# Substitutions in an antibody Fv against CutA1

Target, the CutA1 divalent ion tolerance protein: MTDIVIAQTTVDDEDQAMALARGAVESKLAAGAHIDAPFTAVYWWKSEIETAREWRISYMTTVARLPELEAWVSERHSYEVPQWVTLPVTGGSGAYLSWVVEETTKL

Starting Fv, with each chain numbered sequentially: VH: QVQLVQSGAEVKKPGASVKVSCKASGYTFTNYKLNWMRQAPGQGLEWMGWIFPGNGRTTYADKFQGRVTFTLDTSISTAYMELSRLRSDDTAVYYCARPDPDSPLPGLQKWGQGTLVTVSS VL: DVVMTQSPLSLPVTLGQPASISCRSSQSLLSSTGARFLHWYLQKPGQSPQLLIYLGSNRAWGVPDRFSGSGSGTDFTLKISRVEAEDVGVYYCMQSLNGRSTFGQGTKLEIK

Structure prediction before any mutation:
Amino acid sequence: MTDIVIAQTTVDDEDQAMALARGAVESKLAAGAHIDAPFTAVYWWKSEIETAREWRISYMTTVARLPELEAWVSERHSYEVPQWVTLPVTGGSGAYLSWVVEETTKL
Amino acid sequence: QVQLVQSGAEVKKPGASVKVSCKASGYTFTNYKLNWMRQAPGQGLEWMGWIFPGNGRTTYADKFQGRVTFTLDTSISTAYMELSRLRSDDTAVYYCARPDPDSPLPGLQKWGQGTLVTVSS
Amino acid sequence: DVVMTQSPLSLPVTLGQPASISCRSSQSLLSSTGARFLHWYLQKPGQSPQLLIYLGSNRAWGVPDRFSGSGSGTDFTLKISRVEAEDVGVYYCMQSLNGRSTFGQGTKLEIK
Repeated sequence: MTDIVIAQTTVDDEDQAMALARGAVESKLAAGAHIDAPFTAVYWWKSEIETAREWRISYMTTVARLPELEAWVSERHSYEVPQWVTLPVTGGSGAYLSWVVEETTKL
Repeated sequence: QVQLVQSGAEVKKPGASVKVSCKASGYTFTNYKLNWMRQAPGQGLEWMGWIFPGNGRTTYADKFQGRVTFTLDTSISTAYMELSRLRSDDTAVYYCARPDPDSPLPGLQKWGQGTLVTVSS
Repeated sequence: DVVMTQSPLSLPVTLGQPASISCRSSQSLLSSTGARFLHWYLQKPGQSPQLLIYLGSNRAWGVPDRFSGSGSGTDFTLKISRVEAEDVGVYYCMQSLNGRSTFGQGTKLEIK
């Protein structure tokens, strides 16, 4: 197990996806952020099945920064109950993992 | 650099509506939620809800659902809060607020100057 | 709705002495990632509120180290180690869990 985690959220606005990705990296809350091509989401919401076009943002960050990243994203997110899930990084190249730690050091 | 400038004080009669404006500058208006709060004289702060200017999505606190409407004029980077069927206990200072886009910190760091709304006979 | 309860509501303090304000929520404010969705604001007389503490214990920029926050779950505390005249005002806790917010009733700190 490493100290690295991937955190993910989704939005239904491409410009917001960019703002949330760039802002987190600029704030050193994530070393990098990936915005996927848009996809179709199908899910239950308030007793109805919804269909939406969404963009996924995947943040490469650390366990230490994750609480601040979650709160930062939550306050800026346009959904009332946004997706927020985390994936542990079980290994990686030493140089890449070190770079993630360096680029997420608090300002 | 981020500024939130609100409209001036208003005096209204019970049963009327009021519309308070919040003009934003110093950031991309459509990319960030804007929150509305109020504070009655001698009372605590109450959160009323937020609007996301990029698509107009809103969330209202349960207390205000059905009486408050948030709207936008994105061409002038301005948000509006309209409260209808005013009562005397709606007398309060109304604030818009948001996180600081230049800060990595969570929390509402940028507040408008407040707008006093007085509801009296 | 999450209910936030502050105590005390009125807090007269002698200059240079410590102060402590507590805040209790009706449900846990701790996320599965360890984020504590609890913040502290100070509203000085005649001013808009200003952020003091975020995520339970982190000082906002420019906030002196005599201010500290602690707690988790449903119980949170703001402490001032040595009260100064500029600390007068009303202190609010605020929760921001699940895209909604609630303020505590406020604690008015006065110099006696």

All structures and binding effects described here were predicted by computation, not measured.

## Round 1

The substitution was light-chain serine 31 to threonine, at a CDR-L1 position that hydrogen-bonded to target Glu70. Predicted affinity roughly matched the starting design, and the substitution was not kept. Threonine preserved the bond and also packed against Glu70, with no evident benefit.

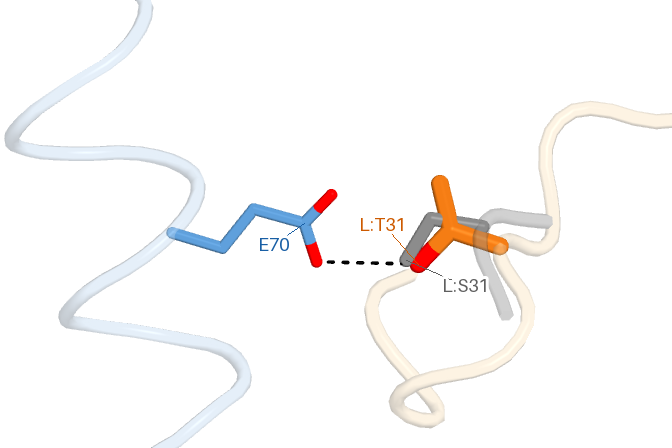
Light-chain serine 31 to threonine beside target Glu70, with the old side chain gray, the new one orange and the target blue. Each close-up shows one of several predicted models, with close polar atoms joined by dashes; the text follows the consensus of the predictions, so the two can differ.

## Round 2

Heavy-chain phenylalanine 52 to arginine was paired with light-chain glycine 99 to asparagine. The CDR-H2 phenylalanine had rested on target Gln16 and Ser78, while the CDR-L3 glycine grazed target Glu80. The modelled hold was looser, and both were dropped. Arg52 hydrogen-bonded to Gln16 and Ser78, and Asn99 to target Ser74, but light-chain Arg100 lost its salt bridge to Glu80. The new bonds may not have repaid the cost of stripping water from polar groups.

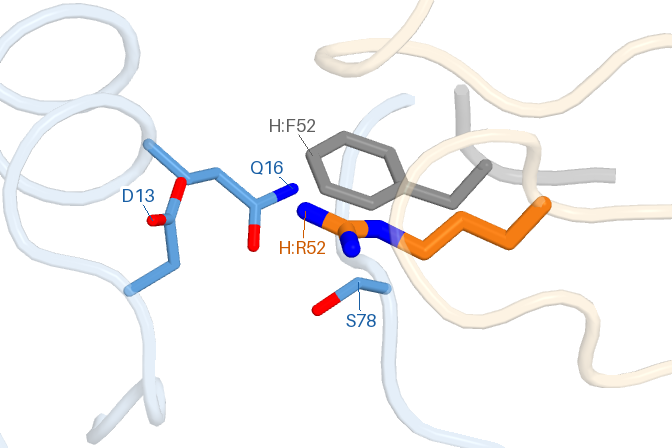
Heavy-chain phenylalanine 52 to arginine, with target Asp13, Gln16 and Ser78.

## Round 3

Heavy-chain proline 106 to arginine replaced a CDR-H3 residue lying against target Ala71. The variant was predicted to be a far weaker binder and was discarded. Arginine bonded to the Ala71 backbone and reached target Trp72 and Glu75, but sat near the like charge of target Arg76. Heavy-chain Lys33 also lost contact with target Arg76 and His77. Repulsion, added bulk and the loss of proline's rigidity could all have contributed.

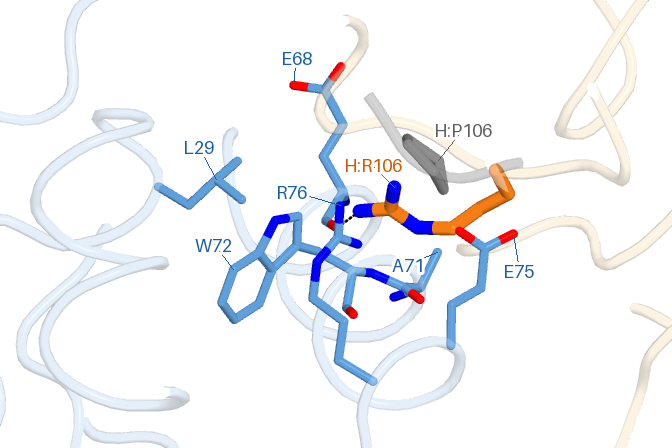
Heavy-chain proline 106 to arginine, with target Ala71, Trp72, Glu75 and Arg76.

## Round 4

Heavy-chain lysine 33 to arginine was combined with light-chain serine 31 to threonine. The CDR-H1 lysine had bonded to the backbone of target Ser74 and His77 and lain along Glu75 to His77; the serine bonded to target Glu70. The pair was a predicted improvement and became the best design so far.

Arg33 kept those backbone bonds and added one to target Tyr79, while heavy-chain Thr59 gained a bond to target Glu80. Thr31 behaved as in round 1, where it was neutral alone, so arginine probably drove the gain. Its broad guanidinium group can reach more backbone carbonyls than lysine's amine.

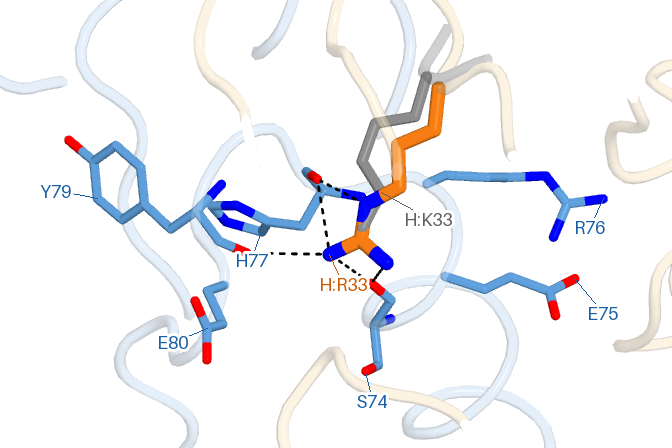
Heavy-chain lysine 33 to arginine, with target Ser74, Glu75, His77 and Tyr79.

## Round 5

Heavy-chain tryptophan 50 to methionine came with light-chain alanine 35 to leucine. The CDR-H2 tryptophan had covered target Ser78, Tyr79 and Glu80, and the CDR-L1 alanine touched target Pro67. Together they greatly loosened predicted binding and were dropped. The complex could not be modelled reliably, leaving the lost ring and crowding by leucine as possibilities only.

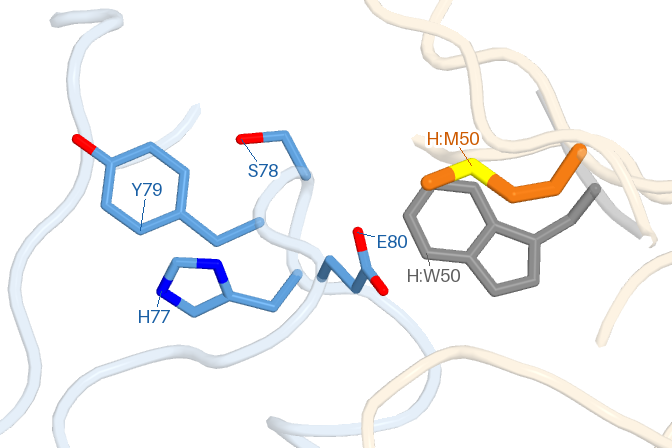
Heavy-chain tryptophan 50 to methionine, with target His77, Ser78, Tyr79 and Glu80.

## Round 6

Heavy-chain serine 103 to leucine changed a CDR-H3 residue that only brushed target Ser27, Trp72 and Arg76. The variant was predicted to engage about as strongly as the best design so far and was not adopted. Leucine merely skimmed Arg76, apparently finding no surface to bury itself against.

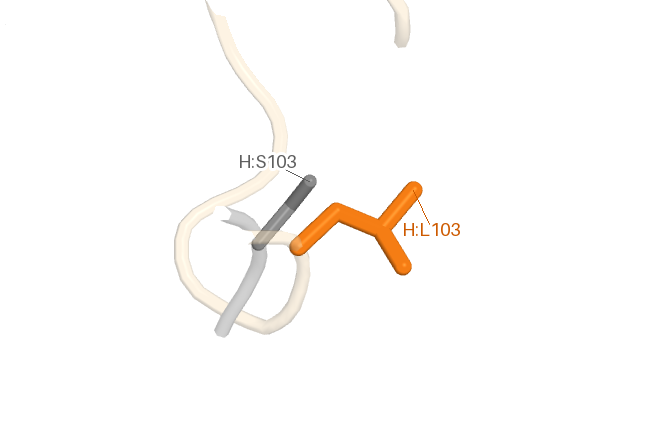
Heavy-chain serine 103 to leucine, with no target residue near enough to draw.

## Round 7

Heavy-chain arginine 33 to tyrosine replaced the side chain that bonded to the backbone of target Ser74, His77 and Tyr79. Predicted affinity decreased sharply, and arginine stayed. No trustworthy pose emerged, but a single hydroxyl seemed unlikely to replace arginine's spread of hydrogen-bond donors.

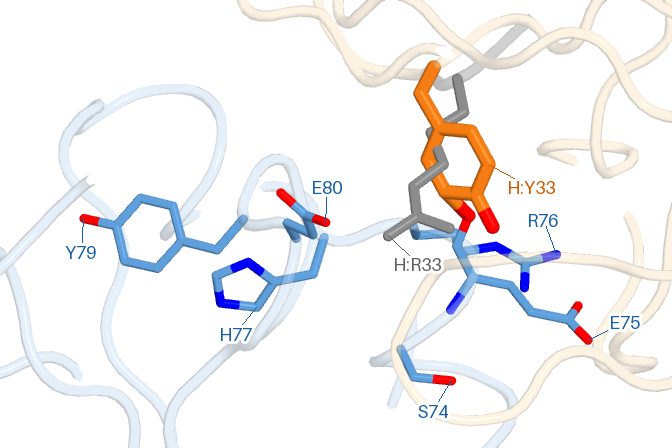
Heavy-chain arginine 33 to tyrosine, with target Ser74, Glu75, His77 and Tyr79.

## Round 8

Heavy-chain phenylalanine 52 to histidine altered the ring resting on target Gln16 and Ser78. The computed hold was neither clearly tighter nor looser, so phenylalanine remained. Histidine kept both contacts and bonded to the backbone of target Arg76, and heavy-chain Asn55 gained a bond to Ser78. Packing by a flat ring seemed to matter more than added polar contacts.

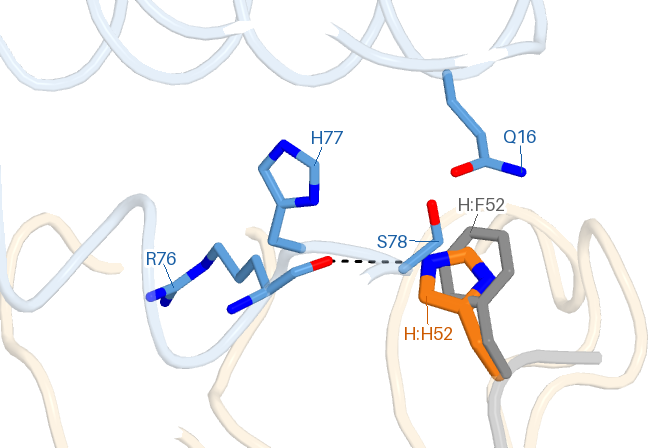
Heavy-chain phenylalanine 52 to histidine, with target Gln16, Arg76, His77 and Ser78.

## Round 9

Heavy-chain glycine 107 to serine changed a CDR-H3 residue whose backbone bonded to target Glu75. The variant was a stronger predicted binder and was carried forward. That bond persisted, heavy-chain Arg33 gained one to the Glu75 backbone, and heavy-chain Phe52 reached target His77, although light-chain Thr31 stopped packing against target Glu70. Serine added no contact itself, suggesting an indirect effect through loop shape.

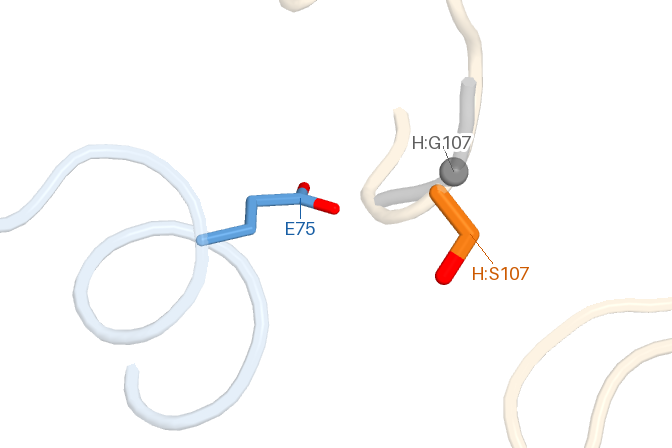
Heavy-chain glycine 107 to serine, with target Glu75.

## Round 10

Heavy-chain proline 106 to isoleucine was paired with light-chain threonine 31 to histidine. Proline had sat against target Ala71, and threonine bonded to target Glu70. The prediction was a large setback, and neither was kept. With no dependable pose, the cause stayed uncertain, though round 3 cast suspicion on the loss of proline.

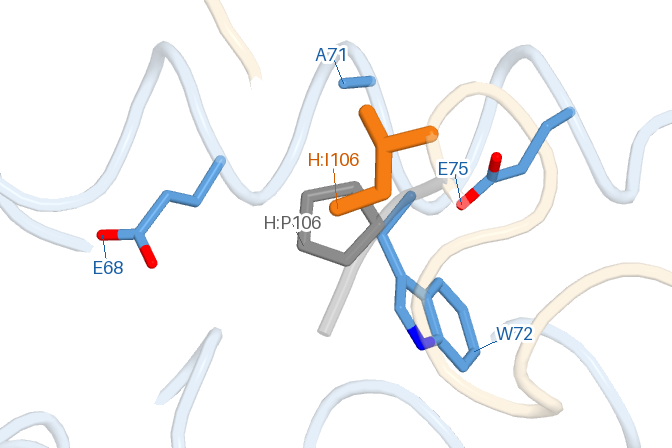
Heavy-chain proline 106 to isoleucine, laid onto the earlier design's pose, with target Glu68, Ala71, Trp72 and Glu75.

## Round 11

Heavy-chain proline 106 to leucine came with light-chain arginine 100 to asparagine. Proline had touched target Ala71, and the CDR-L3 arginine formed a salt bridge with target Glu80. The pair greatly loosened modelled binding and was discarded.

Leucine contacted target Ala71 and Glu75, while asparagine made no lasting contact. Heavy-chain Arg33 and Ser107 lost their bonds to Glu75, which bonded to light-chain Ser96 instead. Either a rearranged CDR-H3 or the missing salt bridge could have been responsible.

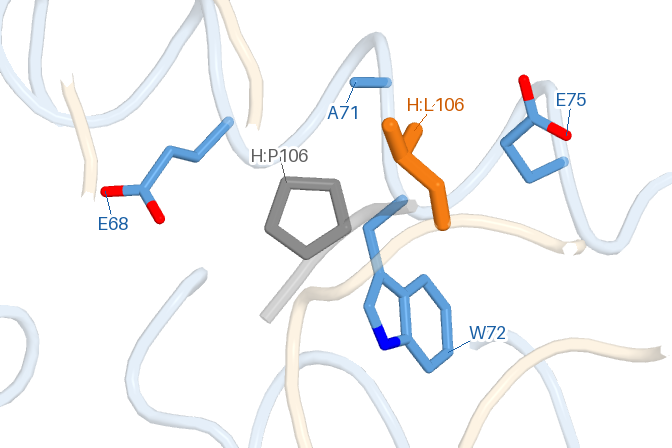
Heavy-chain proline 106 to leucine, with target Glu68, Ala71, Trp72 and Glu75.

## Round 12

Heavy-chain phenylalanine 29 to aspartate changed a CDR-H1 residue with no stable target contact. The variant was predicted to engage more strongly and became the best design so far. Aspartate made no stable contact either, but heavy-chain Asn31 now touched target Gln16. Heavy-chain Arg33 gained a bond to the backbone of target Glu80, and its bond to target Glu75 became backbone-to-backbone, while heavy-chain Trp50 left target Tyr79. A shift in CDR-H1 may have seated its contact residues better.

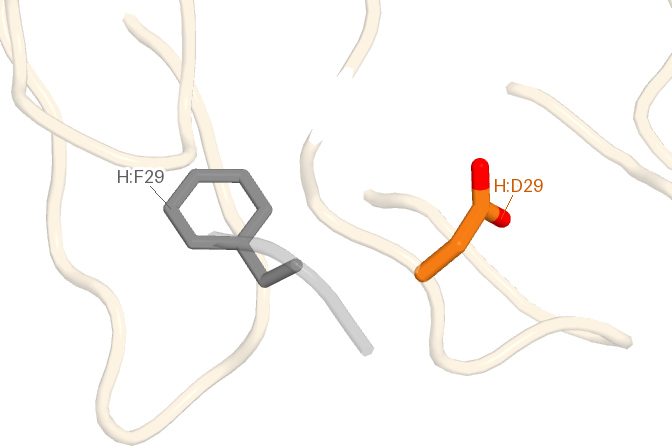
Heavy-chain phenylalanine 29 to aspartate, with the old binder laid onto the new pose and no target residue near enough to draw.

## Round 13

Heavy-chain proline 104 to alanine replaced a CDR-H3 contact with target Ser27. Predicted affinity about matched the best design so far, which stood unchanged. Alanine touched target Leu29 instead, apparently exchanging one modest contact for another.

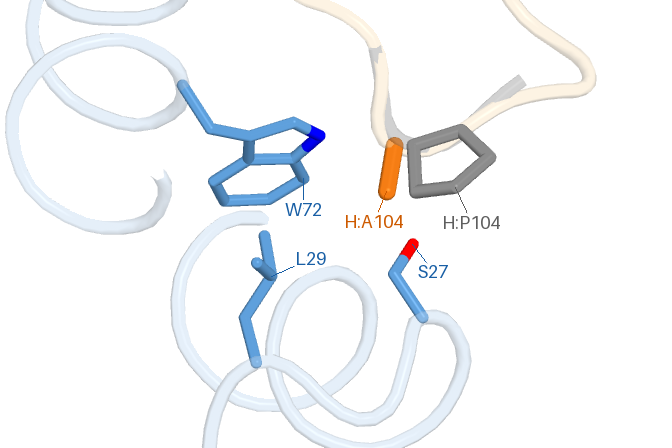
Heavy-chain proline 104 to alanine, with target Ser27, Leu29 and Trp72.

## Round 14

Heavy-chain glycine 54 to serine was combined with heavy-chain serine 107 to glycine, the latter reversing round 9. Gly54, in CDR-H2, had no persistent target contact, and the Ser107 backbone bonded to target Glu75. The modelled hold was tighter, and both were kept. Ser54 made no lasting contact, Gly107 retained the bond, and heavy-chain Pro99 gained packing against Glu75. These contacts did little to explain the gain or assign it to either substitution.

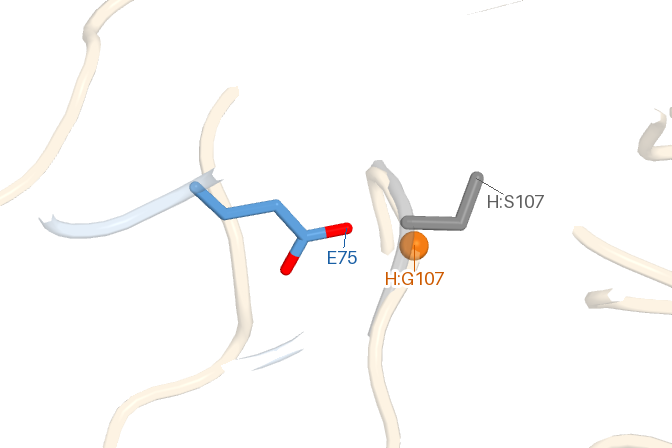
Heavy-chain serine 107 to glycine, with target Glu75.

## Round 15

Heavy-chain phenylalanine 52 to aspartate came with heavy-chain proline 104 to isoleucine. The phenylalanine by now touched target Gln16, Arg76, His77 and Ser78, and the proline touched target Ser27. The variant was a far weaker predicted binder and was dropped. Isoleucine still met Ser27, but aspartate retained only Ser78, and heavy-chain Arg33 lost its bond to target Glu80. Lost ring packing seemed the likelier cause, though it was not tested alone.

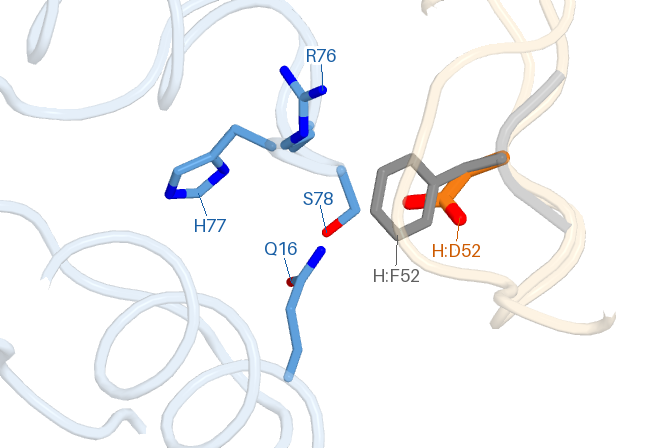
Heavy-chain phenylalanine 52 to aspartate, with target Gln16, Arg76, His77 and Ser78.

## Round 16

Light-chain phenylalanine 37 to tyrosine added a hydroxyl to a CDR-L1 ring lying on target Glu70 and Ala71. The change was predicted to be about neutral and was not kept. Tyrosine preserved the packing and bonded to Glu70, but light-chain Thr31 lost its own bond there, so the effects probably cancelled.

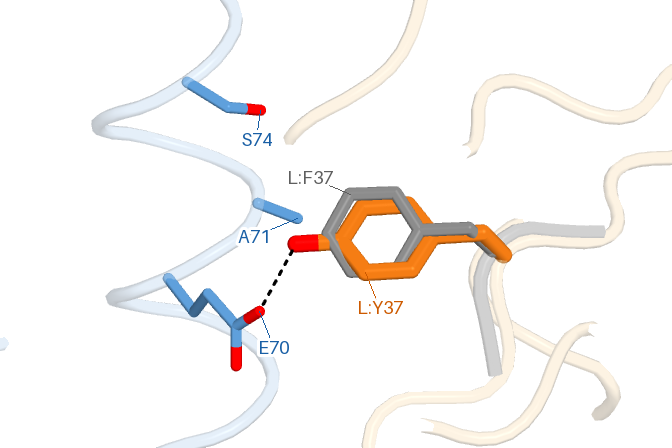
Light-chain phenylalanine 37 to tyrosine, with target Glu70, Ala71 and Ser74.

## Round 17

Light-chain glycine 34 to aspartate was paired with light-chain arginine 100 to serine. The CDR-L1 glycine had grazed target Pro67, and the arginine formed the salt bridge to target Glu80. The pair roughly preserved predicted binding and was not adopted. Aspartate still only brushed Pro67, and serine made no lasting contact. Unless aspartate compensated, the salt bridge was dispensable, which pointed to the proline substitution as the main problem in round 11.

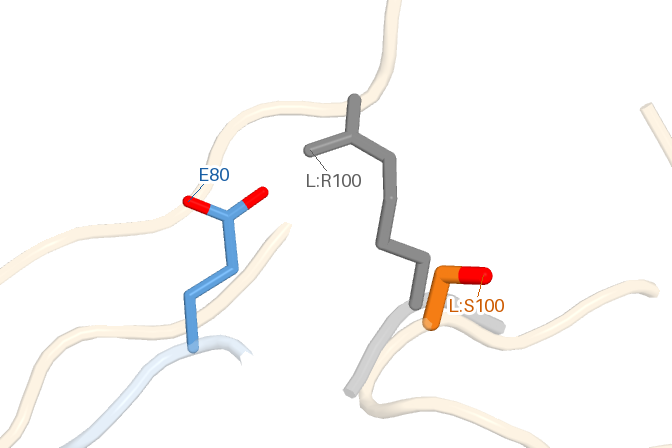
Light-chain arginine 100 to serine, with target Glu80.

## Round 18

Heavy-chain arginine 33 to tyrosine was tried on the updated design, where arginine bonded to the backbone of target Ser74, His77, Tyr79 and Glu80. The variant was predicted to engage far less strongly and was discarded. Tyrosine kept the His77 bond and the backbone-to-backbone bond with target Glu75 but lost the others, supporting the idea that this site needed arginine's multiple donors.

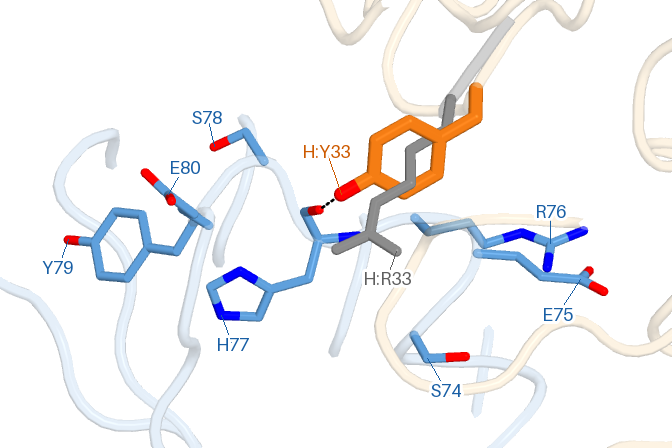
Heavy-chain arginine 33 to tyrosine, with target Ser74 through Glu80.

## The resulting design

The best design overall came from round 14 and was predicted to bind far better than the start. It carried heavy-chain phenylalanine 29 to aspartate, lysine 33 to arginine and glycine 54 to serine, plus light-chain serine 31 to threonine.

Final sequence: VH: QVQLVQSGAEVKKPGASVKVSCKASGYTDTNYRLNWMRQAPGQGLEWMGWIFPSNGRTTYADKFQGRVTFTLDTSISTAYMELSRLRSDDTAVYYCARPDPDSPLPGLQKWGQGTLVTVSS VL: DVVMTQSPLSLPVTLGQPASISCRSSQSLLTSTGARFLHWYLQKPGQSPQLLIYLGSNRAWGVPDRFSGSGSGTDFTLKISRVEAEDVGVYYCMQSLNGRSTFGQGTKLEIK

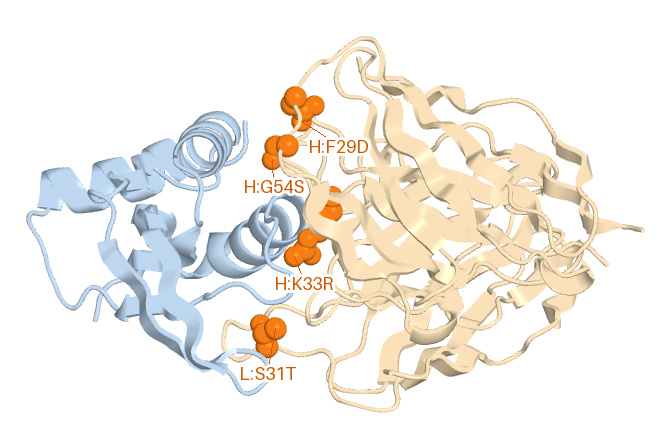
The final complex, with the target pale blue, the binder pale orange and side chains that differ from the start as orange spheres.

## What the predictions favored

The predictions favored arginine at heavy-chain 33, donating hydrogen bonds to the target backbone between Ser74 and Glu80. Around it, they preferred a flat ring at heavy-chain 52 against target Gln16 and Ser78, proline at heavy-chain 106 against target Ala71, and a small residue at heavy-chain 107 with its backbone bonded to target Glu75. In the best design, hydroxyls at light-chain 31 and 33 and a ring at light-chain 37 met target Glu70. Aspartate at heavy-chain 29 helped, apparently indirectly.

Heavy-chain 103 and 104 appeared tolerant, as probably was light-chain 100. The predictions argued against tyrosine at heavy-chain 33 and larger replacements for heavy-chain Pro106. On the evidence of paired substitutions only, they also disfavored charged residues at heavy-chain 52 and replacing heavy-chain Trp50 while enlarging light-chain Ala35. New hydrogen bonds that displaced existing contacts often brought no predicted gain.